Side-chain changes in a minibinder against Arabidopsis glutaredoxin-C1

The starting design was a 74-residue minibinder that rested against glutaredoxin-C1 of Arabidopsis thaliana through its first two helices, the loop between them and its C-terminal tail. All structures described here were computer models, and every binding outcome was a prediction drawn from them, not a measurement.

Target sequence: MGSMFSGNRMSKEEMEVVVNKAKEIVSAYPVVVFSKTYCGYCQRVKQLLTQLGATFKVLELDEMSDGGEIQSALSEWTGQTTVPNVFIKGNHIGGCDRVMETNKQGKLVPLLTEAGAIADNSSQL

Starting binder: EEVELSPREYDMLEDMAAMSEAYVTEETFLKFARIFLRRRGRKLTKKKAKAYLRVFNELLELKRQGKFKKYEHQ

Predicted starting complex, target first:
């Protein structure tokens, strides 16, 4: 927030580069969670995905040197500034509230399964 | 003596204040502050905990006054 709040704007060209980087990241893994280590909402999302047996990639933006730029790029690309910021099979799902609602509707496990993040349910009791 | 907070510590506190509903109690706030420090190989001392709480509460007051705004929804 501080560095992004202070008005350090990326140029249009720089923003495009970082947006493309974010797109590459979400394409490389079945599930990507952009997160911060001290974020309670991020922990809730990670706990849910773990409980569902999903494999997911976490990027802790507060531990990355370009985390602020990535967060700005995600905002530019998706309209979501906040963490957690969740993608499944390259598709933007949303933040904590959206993930929890998708799960409540019974739609999250099918999405995770289609993405290859969950083994078939025949192995669970 | 005086505890100086790093830019990353201020960023953490600002984020936590913006997401204050996730840290309703002092205990929950300190739990996550401890996680931040542990991942950096540090422990939360009593002096640092007091400094974190002081800044956090100042940010919450600014938020109540409409002078601080970061995240609108999750």
């Amino acid at each position: 927030m501080g560095s992004m709040f202070s008005g350090n704007r990326m140029s249009k060209e720089e923003m495009e580069v970082v947006v493309n980087k974010a797109k590459e990241i979400v394409s490389a893994y079945p599930v990507v969670v952009f997160s911060k280590t001290y974020c309670g909402y991020c922990q809730r999302v990670k706990q849910l995905l773990t409980q569902l047996g999903a494999t997911f990639k976490v990027l802790e933006l507060d531990e990355m040197s370009d985390g602020g730029e990535i967060q700005s790029a995600l905002s530019e690309w998706t309209g979501q500034t906040t963490v957690p910021n969740v993608f499944i099979k390259g598709n933007h799902i949303g933040g904590c509230d959206r993930v929890m609602e998708t799960n409540k509707q019974g739609k999250l496990v099918p999405l995770l399964t289609e993405a290859g993040a969950i083994a078939d349910n025949s192995s669970q009791l | 003596e005086e505890v100086e907070l790093s830019p990353r510590e201020y960023d953490m506190l600002e984020d936590m204040a913006a997401m204050s509903e996730a840290y309703v109690t002092e205990e929950t706030f300190l739990k996550f502050a401890r996680i931040f420090l542990r991942r950096r190989g540090r422990k939360l001392t009593k002096k640092k905990a007091k400094a974190y709480l002081r800044v956090f509460n100042e940010l919450l007051e600014l938020k109540r006054q409409g002078k601080f705004k970061k995240y609108e929804h999750q």

The binder's Met12, Asp15, Met16, Phe32 and Phe36 gathered around target Tyr38, while its Met19, Ala22 and Gln74 lay against target Tyr41. Binder Arg39 and Arg40 paired with target Glu63 and Asp62, respectively. Each variant was made by mutating the template, meaning the best binder up to that point.

The first variant, H73N, replaced a tail histidine that only grazed target Thr82. In this binder, the mutation sharply reduced predicted binding. The variant could not be placed reliably on the target, a result that so slight a contact did not explain.

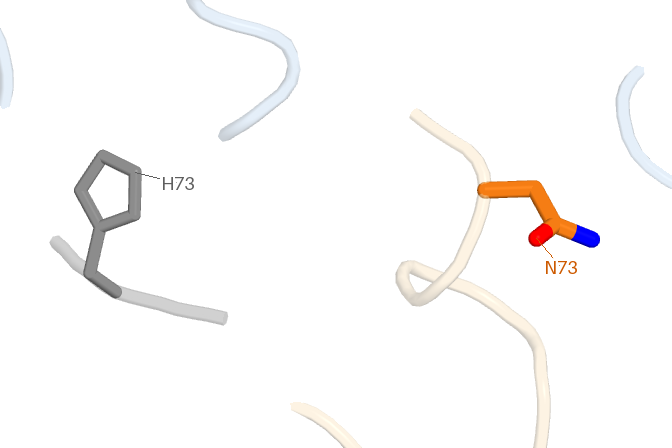
H73N overlaid on the template's pose, with the old side chain gray, the new one orange and no target residue (blue in other close-ups) near enough to draw. Throughout, dashed lines are the polar contacts of just the one model drawn; the description keeps to bonds found in a majority of the models.

R40M, F68L and Y71L came together. Binder Arg40 had made a salt bridge with target Asp62 and a hydrogen bond to its backbone, Tyr71 had rested on target Thr81 and Thr82, and Phe68 had lacked a lasting contact. The binding prediction for the trio was a large loss. No dependable pose emerged. Losing the charge pair may have contributed, but no mutation was tested alone.

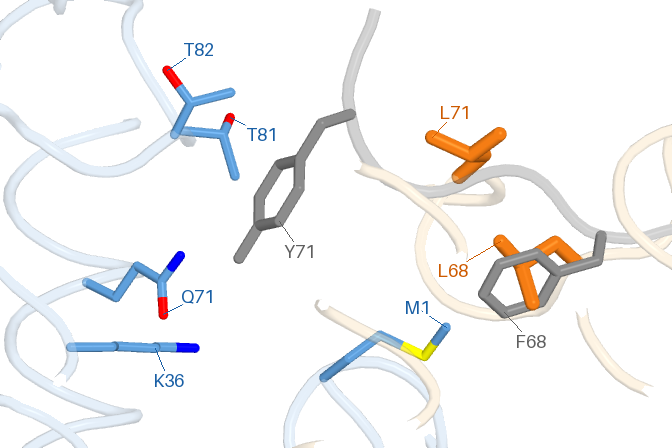
Y71L and F68L overlaid on the template's pose, with target residues including Thr81 and Thr82.

F36K changed a helix 2 phenylalanine that lay against target Tyr38. Relative to the template, computed binding deteriorated severely, and the binder's position became uncertain. A charged lysine was probably a poor substitute in the largely nonpolar cluster around that tyrosine.

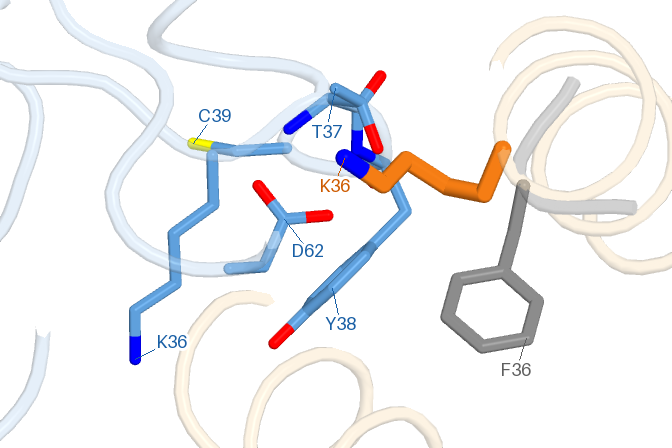
F36K overlaid on the template's pose, near target Thr37, Tyr38 and Asp62.

F32Y added a hydroxyl to a helix 2 ring that touched target Tyr38, Gly40 and Gln43. The mutation did not appreciably alter predicted binding and was not kept. Tyrosine still met Tyr38 and Gly40, though not Gln43, which suggested that a similar ring preserved the packing that mattered.

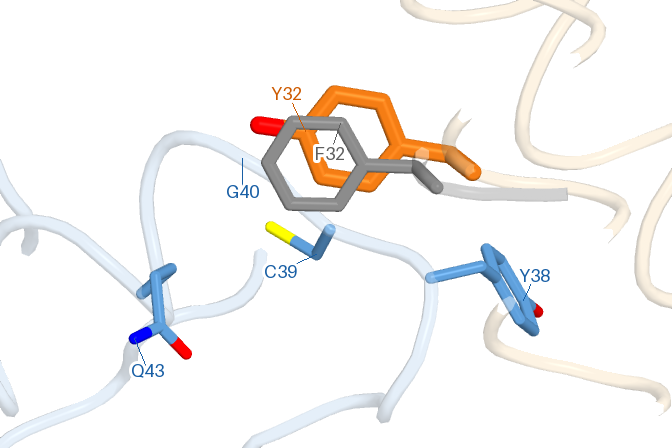
F32Y with target Tyr38, Cys39, Gly40 and Gln43.

D15E lengthened a helix 1 aspartate that formed a salt bridge with target Lys36 and both touched and hydrogen-bonded to target Tyr38. The modeled outcome was a large loss of binding, with no trustworthy pose. Since the charge was conserved, the extra methylene probably moved the carboxylate out of register with its partners.

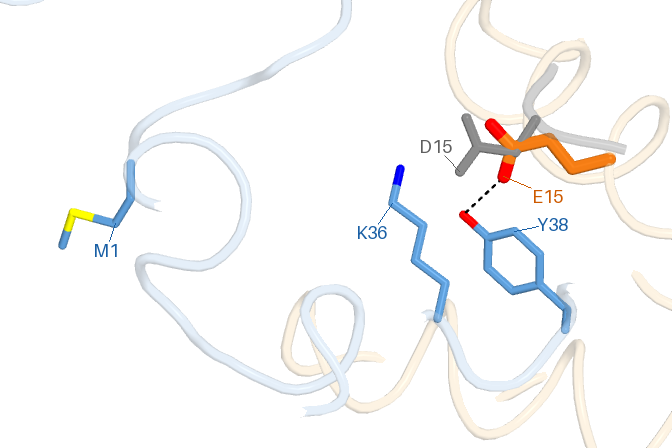
D15E with target Met1, Lys36 and Tyr38.

The next variant combined M19D, K50R and H73N. Met19 in binder helix 1 had contacted target Cys39 and Tyr41, Lys50 in helix 3 had no regular partner on the target, and His73 had brushed target Thr82. Relative to the template, predicted binding improved, and all three mutations were carried forward. Asp19 lay against target Tyr41 alone, while Arg50 and Asn73 made no consistent contact. These contacts did not explain the gain, or why H73N was tolerated here after its heavy cost alone, and no single mutation could be credited.

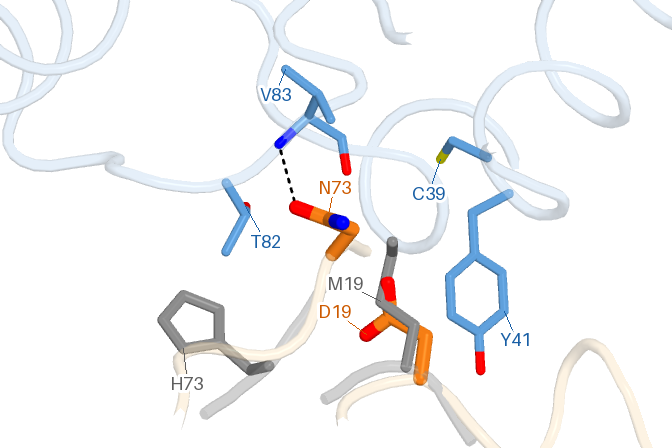
M19D and H73N with target Cys39, Tyr41, Thr82 and Val83.

D11E extended a helix 1 aspartate that just reached target Tyr38. In this binder, the mutation boosted predicted binding, and it joined the template. Glu11 formed a salt bridge with target Lys36, and binder Arg8 gained a hydrogen bond to the backbone of target Met64. The longer side chain probably brought its charge within reach of the lysine.

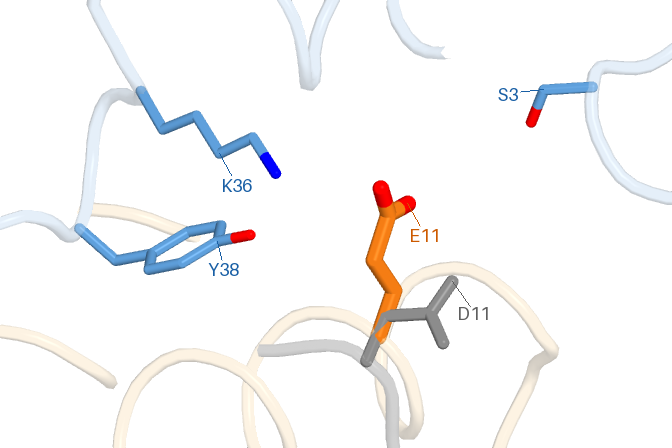
D11E with target Ser3, Lys36 and Tyr38.

D15E was then tried on this template, where Asp15 still engaged target Lys36 and Tyr38. The binding prediction was again a large loss, and the complex could not be modeled with confidence. Having Glu11 as another partner for the lysine apparently did not relax the need for a short acid at position 15.

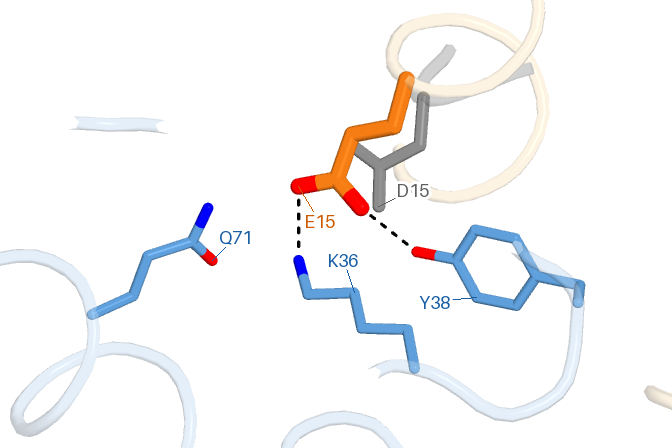
D15E with target Lys36, Tyr38 and Gln71.

K31G removed a helix 2 side chain that skimmed target Gln43. Compared with the template, expected binding deteriorated. Glycine made no stable contact, but there had been little to lose, so its tendency to destabilize helices was perhaps the likelier cause.

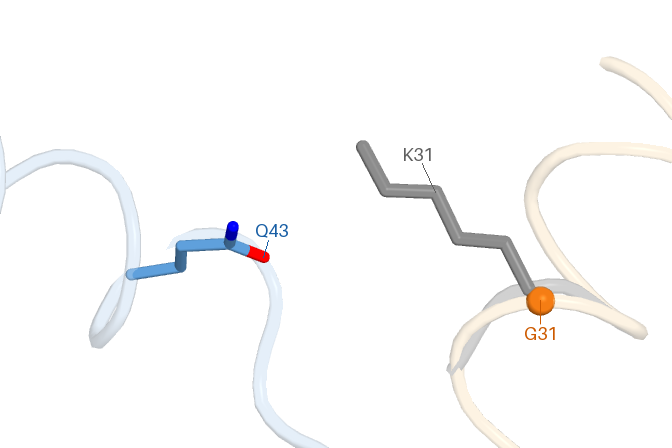
K31G with target Gln43.

A22M enlarged a helix 1 alanine that sat against target Tyr41. The mutation strengthened predicted binding and was carried forward. Methionine kept that contact and also reached target Gly40 and Arg44. Its long, flexible side chain probably covered a stretch of the target's helix that alanine had left open.

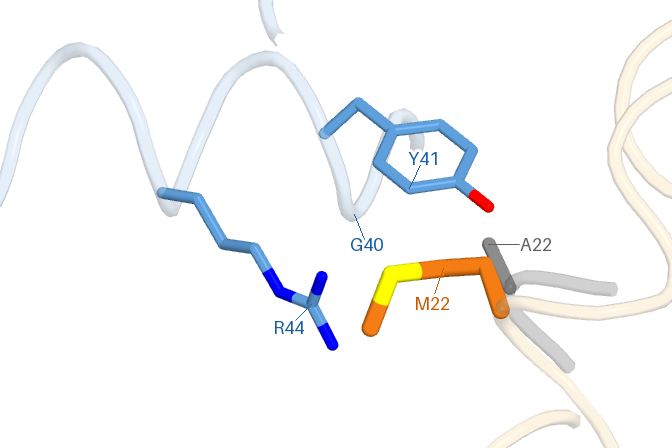
A22M with target Gly40, Tyr41 and Arg44.

R39Q neutralized a helix 2 arginine that lay along target Thr37 and Glu63 and made a salt bridge with the latter. The computed result was a loss of binding. Glutamine retained only Thr37. Elsewhere, binder Arg8 lost its bond to target Met64 and binder Met16 left target Tyr38, although binder Tyr23 settled against target Gly40. The missing charge pair was a plausible cause.

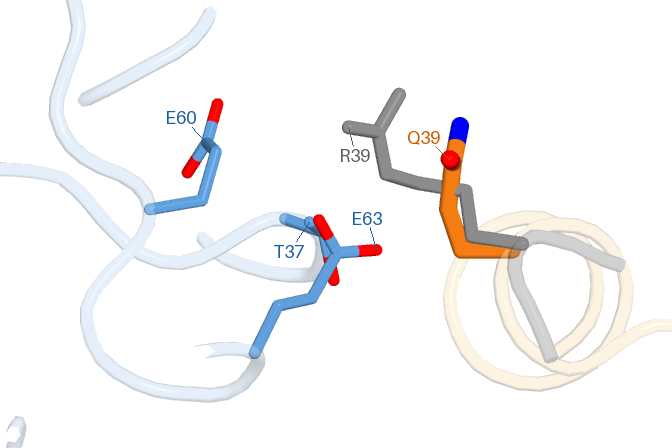
R39Q with target Thr37, Glu60 and Glu63.

K70S shortened a tail lysine that had no sustained contact with the target. Relative to the template, predicted binding stayed about the same, and the mutation was not adopted. Serine found no partner either, so the interface presumably had little to gain or lose.

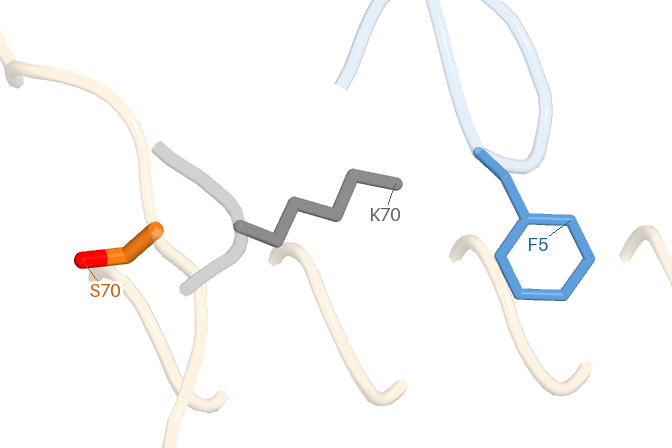
K70S with target Phe5.

K70I put a branched, nonpolar residue in place of the same unengaged lysine. This mutation left modeled binding essentially unaltered, and Lys70 stayed. Isoleucine also formed no lasting contact, consistent with a position that contributed little to the interface.

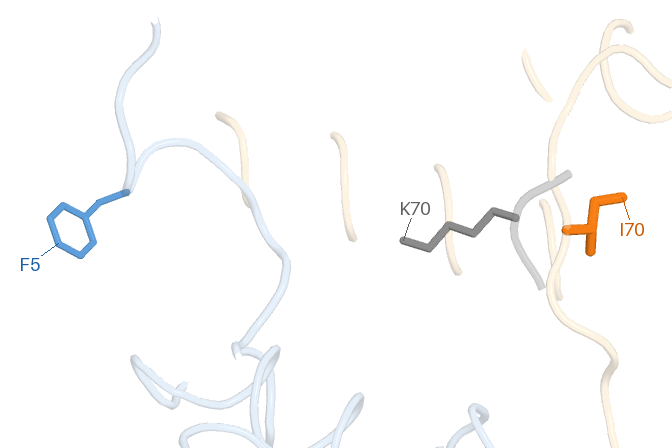
K70I with target Phe5.

E11Q, E14K and F36R were made together. Binder Glu11 had paired with target Lys36, Glu14 on the same helix had no steady partner, and Phe36 had pressed against target Tyr38. The prediction for the set was a large loss of binding, with no reliable placement. A broken salt bridge and a positive charge beside Tyr38, as in F36K, were both plausible causes that could not be separated.

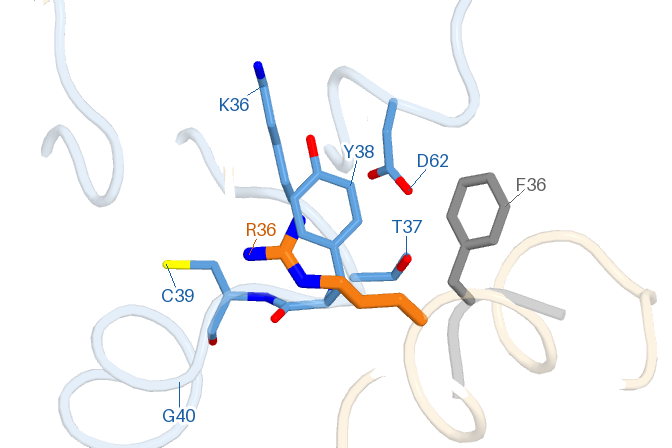
F36R overlaid on the template's pose, near target Lys36, Tyr38 and Asp62.

F32W enlarged the ring that by then touched target Tyr38, Cys39, Gly40 and Gln43. Relative to the template, predicted binding deteriorated sharply. Tryptophan kept all of these but Cys39. However, binder Arg8 lost its bond to target Met64, and binder Ile35 and Arg39 lost their packing against target Thr37 and Glu63, respectively. Given that tyrosine had been tolerated, the bulkier indole probably shifted neighboring parts of the interface.

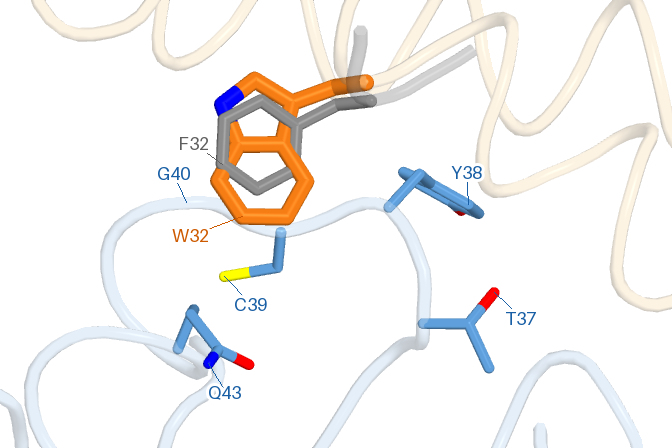
F32W with target Tyr38, Cys39, Gly40 and Gln43.

R8K exchanged a helix 1 arginine that touched target Asp62 and hydrogen-bonded to the backbone of target Met64. In this binder, the mutation made little difference to predicted binding and was not retained. Lysine bonded to the backbone of Asp62 instead, and binder Tyr23 gained packing against target Gly40. One backbone bond seemingly stood in for the other.

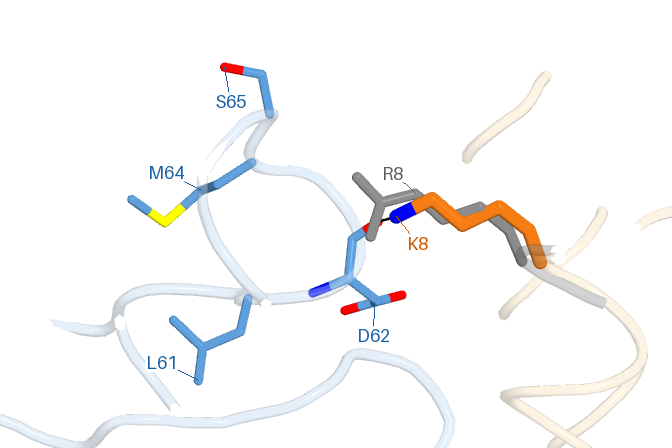
R8K with target Leu61, Asp62, Met64 and Ser65.

R39W placed an aromatic ring where arginine had contacted target Thr37 and paired with target Glu63. The binding prediction was a loss. Tryptophan lay against target Thr37, Glu60 and Glu63, and binder Arg40 picked up a salt bridge to Glu63. Neither change appeared to make up for the positive charge at position 39, which glutamine had also lacked.

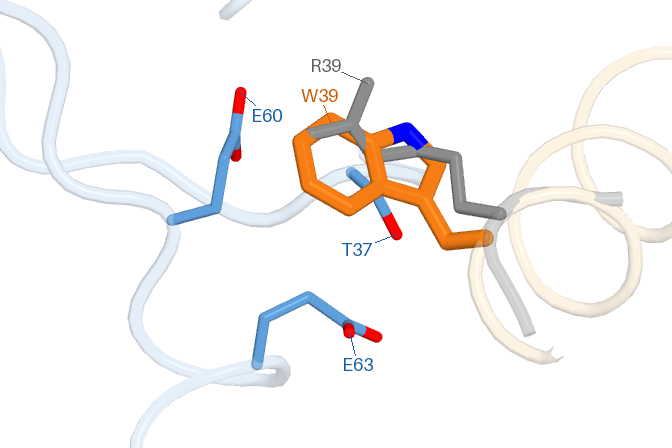
R39W with target Thr37, Glu60 and Glu63.

The best design overall carried D11E, M19D, A22M, K50R and H73N. It was predicted to bind far better than the starting design, and its interface was modeled with confidence.

Final binder: EEVELSPREYEMLEDMAADSEMYVTEETFLKFARIFLRRRGRKLTKKKARAYLRVFNELLELKRQGKFKKYENQ

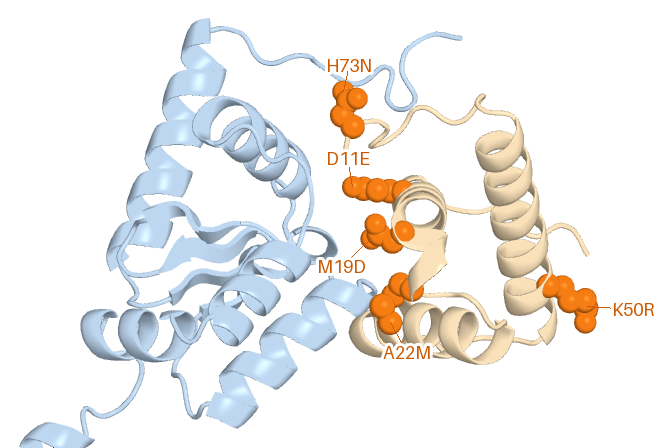
The final complex, with the target pale blue, the binder pale orange and side chains that differ from the start as orange spheres.

The predictions favored a binder that enclosed target Tyr38 with nonpolar side chains at positions 12, 16, 32 and 36, and met target Lys36 with acids of particular lengths, glutamate at 11 and aspartate at 15. They also favored methionine over alanine at 22, beside target Tyr41 and Arg44, and arginine at 39, facing target Glu63. Binder Tyr23 bonded to the target backbone, while binder Asp19, Ile35, Arg40 and Tyr71 met target Tyr41, Thr37, Asp62 and Thr81, respectively, though none of these positions was tested alone.

Binder position 32 accepted phenylalanine or tyrosine, 8 accepted arginine or lysine, and 70 was indifferent to the residues tried. The models argued against a positive charge at 36, tryptophan at 32, glutamate at 15, glycine at 31 and an uncharged residue at 39.